The target is a ferredoxin-like protein from Alphaproteobacteria: MTGLYQIRVVGGGEFTCGGDERVLLAMERCGAGDIGVGCRGGGCGICRVKVVEGDYRTGKMSAAKVSDSDLQAGYALACRLFPAGNLVIAVE

The starting antibody Fv, numbered sequentially along each chain, is: VH: EVQLVQSGAEVKKPGESLRISCKGSGYTSTSYDIEWVRQMPGKGLEWMGDINMDSGGATYSPSFQGHVTISADKSISTAYLQWSSLKASDTAMYYCARDPLTELTQVRYWGQGTLVTVSS VL: DIVMTQTPLSLPVTPGEPASISCKSSQSLYLSYDRKNLLTWYLQKPGQSPQLLIYWASNRASGVPDRFSGSGSGTDFTLKISRVEAEDVGVYYCQNDLDLLETFGQGTKLEIK

Here is the predicted structure of the unmutated complex.
Amino acid sequence: MTGLYQIRVVGGGEFTCGGDERVLLAMERCGAGDIGVGCRGGGCGICRVKVVEGDYRTGKMSAAKVSDSDLQAGYALACRLFPAGNLVIAVE
Amino acid sequence: EVQLVQSGAEVKKPGESLRISCKGSGYTSTSYDIEWVRQMPGKGLEWMGDINMDSGGATYSPSFQGHVTISADKSISTAYLQWSSLKASDTAMYYCARDPLTELTQVRYWGQGTLVTVSS
Amino acid sequence: DIVMTQTPLSLPVTPGEPASISCKSSQSLYLSYDRKNLLTWYLQKPGQSPQLLIYWASNRASGVPDRFSGSGSGTDFTLKISRVEAEDVGVYYCQNDLDLLETFGQGTKLEIK
């Protein structure tokens, strides 16, 4: 754990997330609800976001829901997304 | 030191239920998956599914979807693999493995295996 | 599902001789985002759990002797043992580490002849 980071949703709210905490779970812990919640396992794609700004890492996700080109464009599933700095994310 | 300790061998009859366990220890991070792998006698490794220990979200191989249930009790760092009605074809060695979601190293830890024998 | 195909399935080897195992995937395992081929090799020795040999197609895991090497990219991967020793007996598996469904190859049984 490297600290707490600020996650801002474009057109939505803000919440804090630890460096070893999944962004989706951090949203739920803080009582926010801007991101859709599905399987929480990386397979269903419902928690898909685009990281607009900031450093991050991802765990393994369904290749069908987030392709290599999607990753390069900044898309991730929030249930497999971990911040490495403050993030700005869009729900699209 | 990371360890995965699985429950002991099981001898069951067709139609019986069973739950086997995989208990982890020695972790510094709580964000990880536990995976289940089947190995039928004399056969290769088959990925069955996994579970996110912190969220409880499970993913299944299509071959195992609806045939087993993967669950977890994160308060005791334990994942479970469960059958509601065993078949003779469920006779196999079952391994659990830890897959770190956030690890920069690709170290995967394996349990010792649980032998399940289903026979009349 | 990504299908992983290993050849050969059985590999008898004279001690001291080289061995080579092929693994082919039904789709590319190269992730350009990370610039890595997400292919893992395991050895399962008789009566043991699988043990990690190679990750990211070519990186030896800690403690693995340098006679083991991995190569390849995209859909074609090779595990080589430069000089087989008796302790290398077992079944070798490749695994797709790209997709959430982490399918295994069928296994290659290496035996001393």

All structures and binding outcomes here come from prediction, not from measurement.

What does light-chain D99Q do to the starting design? Predicted affinity decreases, so the start remains the incumbent. This CDR-L3 aspartate hydrogen-bonds to the backbone of the target's A63. With glutamine the complex cannot be modelled reliably, which leaves the cause uncertain.

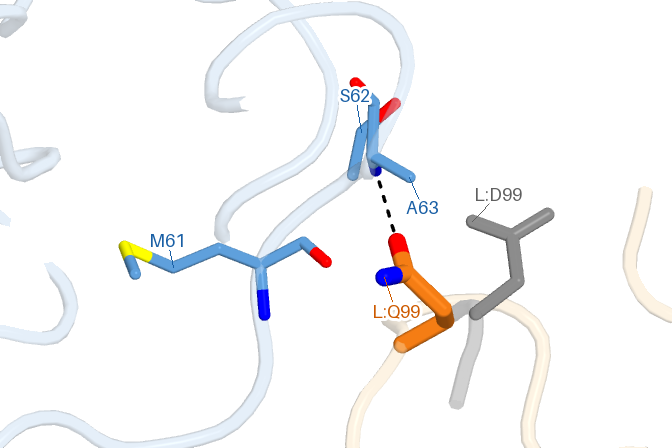
Light-chain D99Q near target M61, S62 and A63, with the old side chain gray, the new one orange and target residues blue. Throughout, dashed lines are the polar contacts of just the one model drawn; some don't hold up in repeat predictions, and the text doesn't count them.

How does heavy-chain S55M fare in CDR-H2? It is predicted to be advantageous and becomes the incumbent. Serine touches the target's L25 and R40 and hydrogen-bonds to the R40 backbone. Methionine gives up that bond but also reaches R22, L24 and C79. A long, flexible, nonpolar side chain probably suits this patch of leucines and arginine stems.

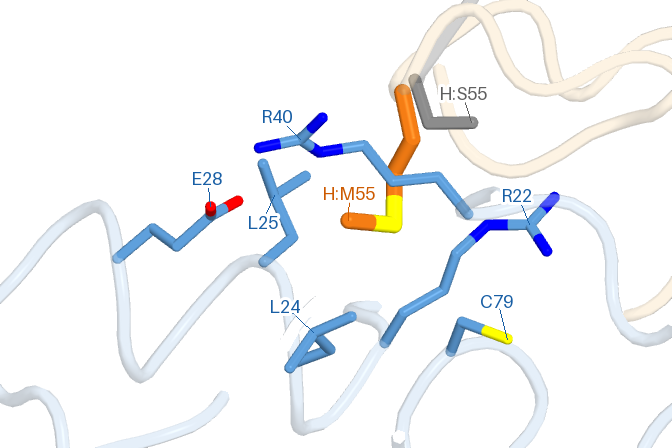
Heavy-chain S55M with target R22, L24, L25, R40 and C79.

What happens with heavy-chain G57R, in the same loop? The variant is a poorer predicted binder and is dropped. Glycine only grazes the target's C39, R40 and G41. Arginine finds no consistent partner and the antibody docks differently, perhaps because there is little room for a side chain here.

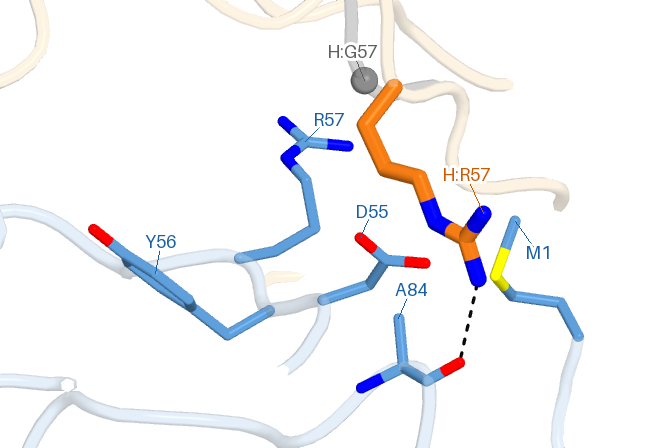
Heavy-chain G57R, with the old binder laid onto the new pose, showing target M1, D55, Y56, R57 and A84.

What about light-chain L100Q in CDR-L3? This replacement is predicted to be damaging, and the incumbent stays. Leucine rests against the target's G42 and K60. Glutamine instead hydrogen-bonds to the M61 backbone in an altered pose, which apparently does not make up for leucine's fit.

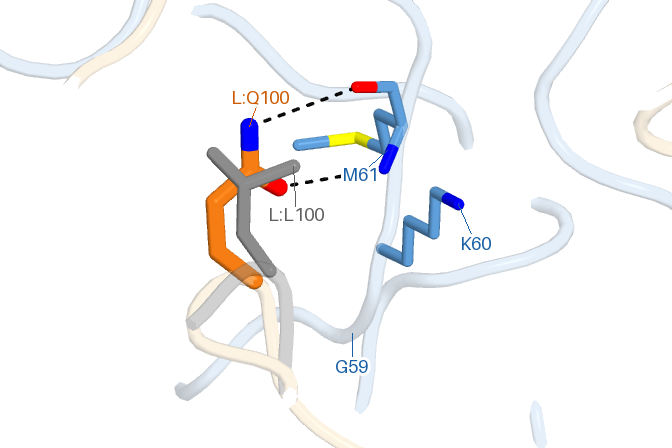
Light-chain L100Q, with the old binder laid onto the new pose, showing target G59, K60 and M61.

Does heavy-chain L101V matter in CDR-H3? It is predicted to be tolerated, but with no clear gain it is not kept. Both side chains lie against the target's F82, so a smaller hydrophobic group seems sufficient beside that ring.

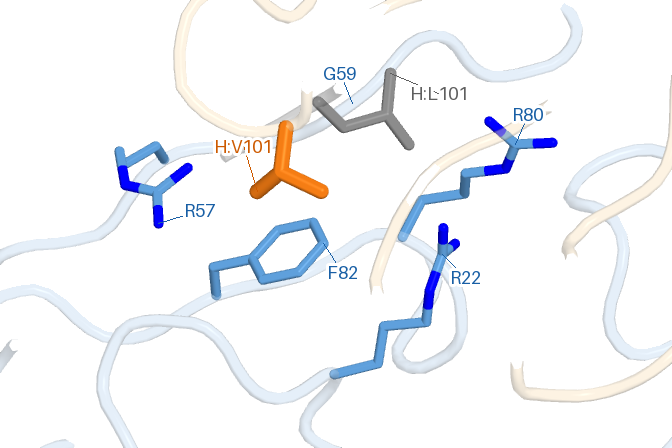
Heavy-chain L101V with target R22, R57, G59, R80 and F82.

How does heavy-chain G57Q compare with the incumbent? Predicted affinity decreases sharply, and glycine stays. Its faint contact with the target's C39–G41 loop gives way to a complex with no dependable pose. Glutamine is neutral, so arginine's charge is unlikely to be the whole difficulty at this position.

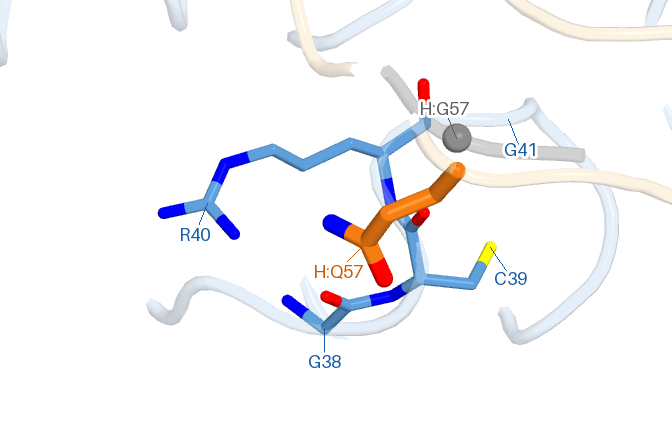
Heavy-chain G57Q, laid onto the earlier design's pose, with target G38, C39, R40 and G41.

What comes of light-chain L100Y? It is a poorer predicted binder and is set aside. Tyrosine keeps leucine's contact with the target's G42 and trades K60 for G43, M61 and S62. Meanwhile heavy-chain S31 loses target F82, and heavy-chain N52 loses its hydrogen bonds to target R22 and R40. Broader contact in one place may unsettle the fit elsewhere.

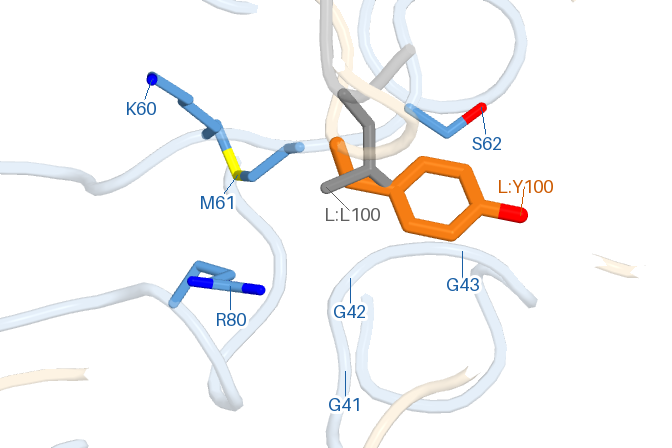
Light-chain L100Y with target G41, G42, G43, K60, M61, S62 and R80.

Where does heavy-chain L101R lead? Predicted affinity decreases, so the incumbent stands. Leucine meets the target's F82, whereas the arginine variant cannot be placed with confidence. Since valine is accepted, the position may need a modest nonpolar group, and a positive charge could be unwelcome near target R80.

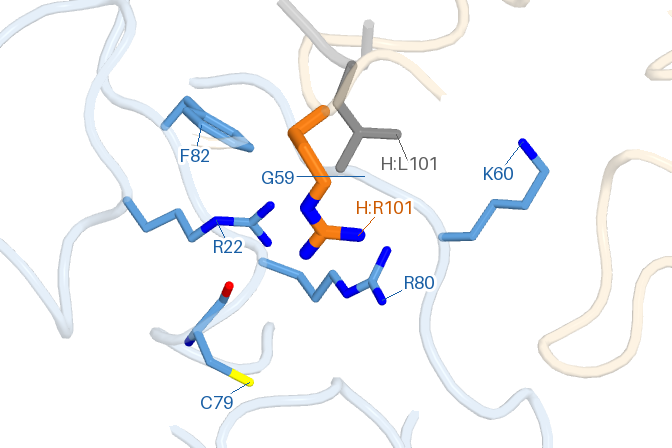
Heavy-chain L101R, laid onto the earlier design's pose, with target R22, G59, K60, R80 and F82.

What does light-chain D99Q do now that heavy-chain M55 is present? This time it is predicted to be tolerated, though it is not adopted. The hydrogen bond to the target's A63 becomes simple contact. Light-chain L100 gains target R80, while light-chain L31 and S32 loosen their hold on target D68. The same replacement can evidently fare differently in another background.

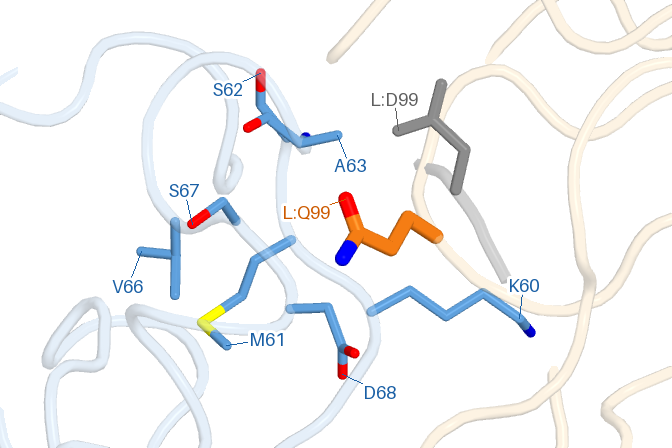
Light-chain D99Q with target K60, M61, S62, A63 and D68.

What is the effect of light-chain L38R in CDR-L1? Predicted affinity increases, making this the incumbent. Neither leucine nor arginine engages the target consistently. Elsewhere, light-chain L100 gains a backbone-to-backbone hydrogen bond with target M61, and light-chain E102 has less contact with target K60. The benefit may be indirect; the contacts do not establish its cause.

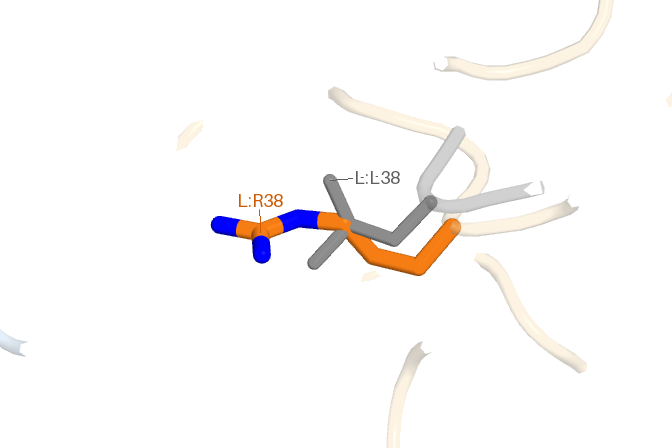
Light-chain L38R, with no target residue close enough to be drawn.

And heavy-chain D54R, in CDR-H2? This step is predicted to be severely damaging and is discarded. Aspartate forms a salt bridge with the target's R22 and touches L25. With arginine no trustworthy pose emerges, plausibly because attraction to R22 turns into repulsion.

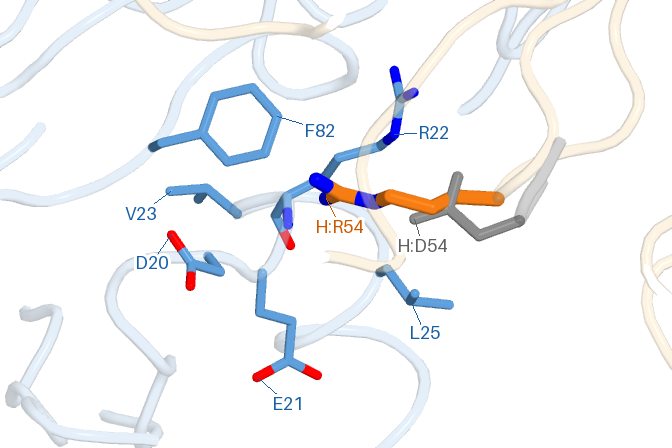
Heavy-chain D54R, laid onto the earlier design's pose, with target D20, E21, R22 and L25.

How does heavy-chain G57N turn out? It is a poorer predicted binder, so glycine is retained. Asparagine makes firmer contact, hydrogen-bonding to the target's C39 backbone and leaning on R40, and the light chain gains contact with target K60 and S62. However, the salt bridge from heavy-chain D50 to target R80 disappears, as do the heavy-chain S31 contact with F82 and the light-chain L100 bond to M61. All the side chains tried here do worse than glycine, suggesting that its small size or backbone freedom matters.

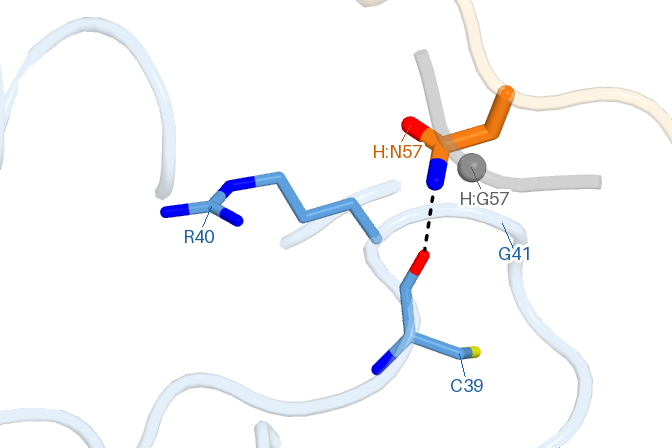
Heavy-chain G57N with target C39, R40 and G41.

What follows from heavy-chain S31A in CDR-H1? Predicted affinity is essentially unchanged, and the incumbent keeps serine. Alanine still touches the target's F82 but cannot make serine's hydrogen bond to the D20 backbone, so that bond appears dispensable.

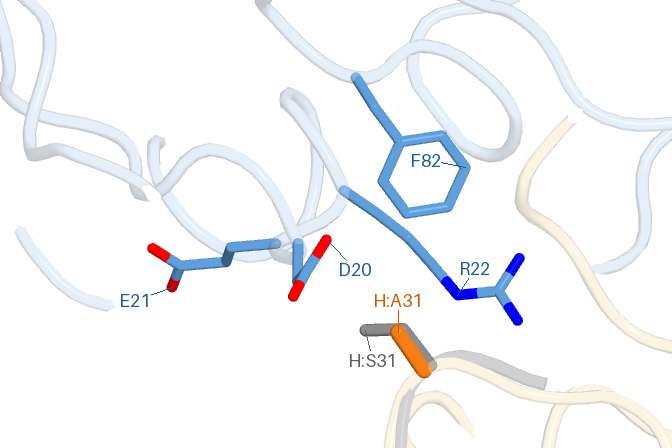
Heavy-chain S31A with target D20, E21, R22 and F82.

What does heavy-chain N52D bring to CDR-H2? It is a better predicted binder and takes over as the incumbent. Asparagine hydrogen-bonds to the target's R22 and the R40 backbone; aspartate forms salt bridges with R22 and R80. Backbone hydrogen bonds also appear from heavy-chain G57 to target R40 and from light-chain D97 to target K60. In exchange, heavy-chain D33 loses its bridge to R22, D50 its bridge to R80, and S31 its bond to target D20. A charge placed between the arginines probably outweighs those losses.

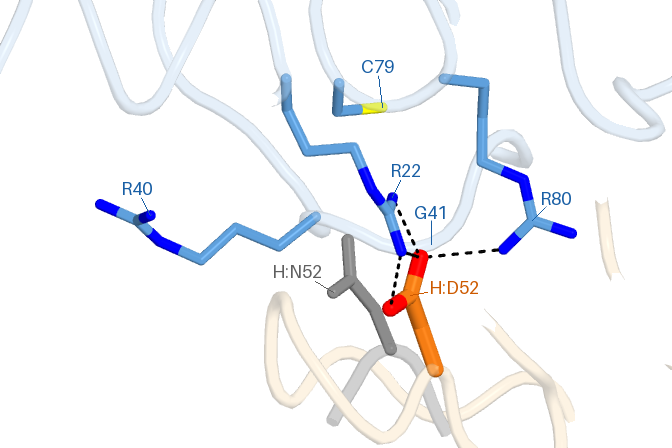
Heavy-chain N52D with target R22, R40, C79 and R80.

Does light-chain D34E make a difference in CDR-L1? It is predicted to be damaging and is not carried forward. The charge is unchanged and neither residue holds a lasting contact with the target, so the contacts offer no explanation.

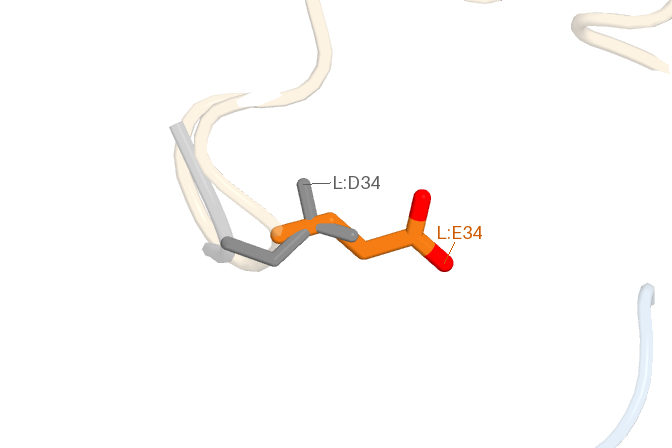
Light-chain D34E, with no target residue near enough to be drawn.

The best design overall combines heavy-chain N52D + S55M with light-chain L38R. It is a far better predicted binder than the start, although its modelled interface is only moderately certain.

Its sequence is: VH: EVQLVQSGAEVKKPGESLRISCKGSGYTSTSYDIEWVRQMPGKGLEWMGDIDMDMGGATYSPSFQGHVTISADKSISTAYLQWSSLKASDTAMYYCARDPLTELTQVRYWGQGTLVTVSS VL: DIVMTQTPLSLPVTPGEPASISCKSSQSLYLSYDRKNRLTWYLQKPGQSPQLLIYWASNRASGVPDRFSGSGSGTDFTLKISRVEAEDVGVYYCQNDLDLLETFGQGTKLEIK

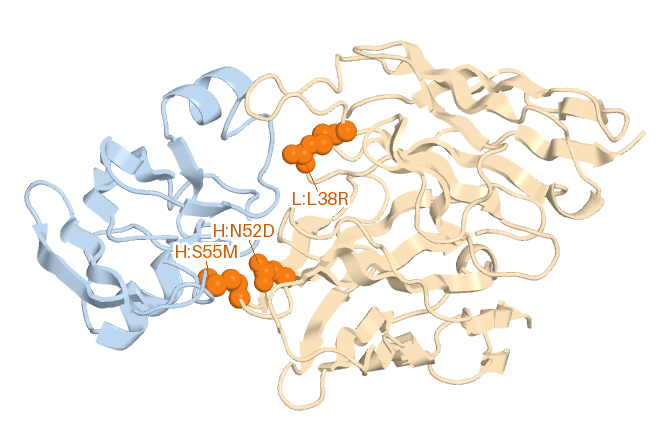
The whole final complex, with the target pale blue, the binder pale orange and side chains that differ from the start as orange spheres.

Against this target, the predictions favor acidic side chains facing its basic loops: heavy-chain D33, D52 and D54 at R22 and R80, and heavy-chain D99 with light-chain D97 and E102 at K60. They favor methionine at heavy-chain 55, against target L24, L25 and C79, and glycine at heavy-chain 57, beside R40. Leucine suits light-chain 100, while leucine or valine serves at heavy-chain 101, and serine or alanine at heavy-chain 31.

Light-chain L31, S32 and Y33 hold the target's helical D68, L71 and Q72 through nonpolar contact and hydrogen bonds, though no step tests them. Away from direct contact, the predictions prefer light-chain R38 and D34, for unclear reasons. They disfavor arginine at heavy-chain 54 or 101, larger residues at heavy-chain 57, and glutamine or tyrosine at light-chain 100, even when the newcomer makes contacts of its own.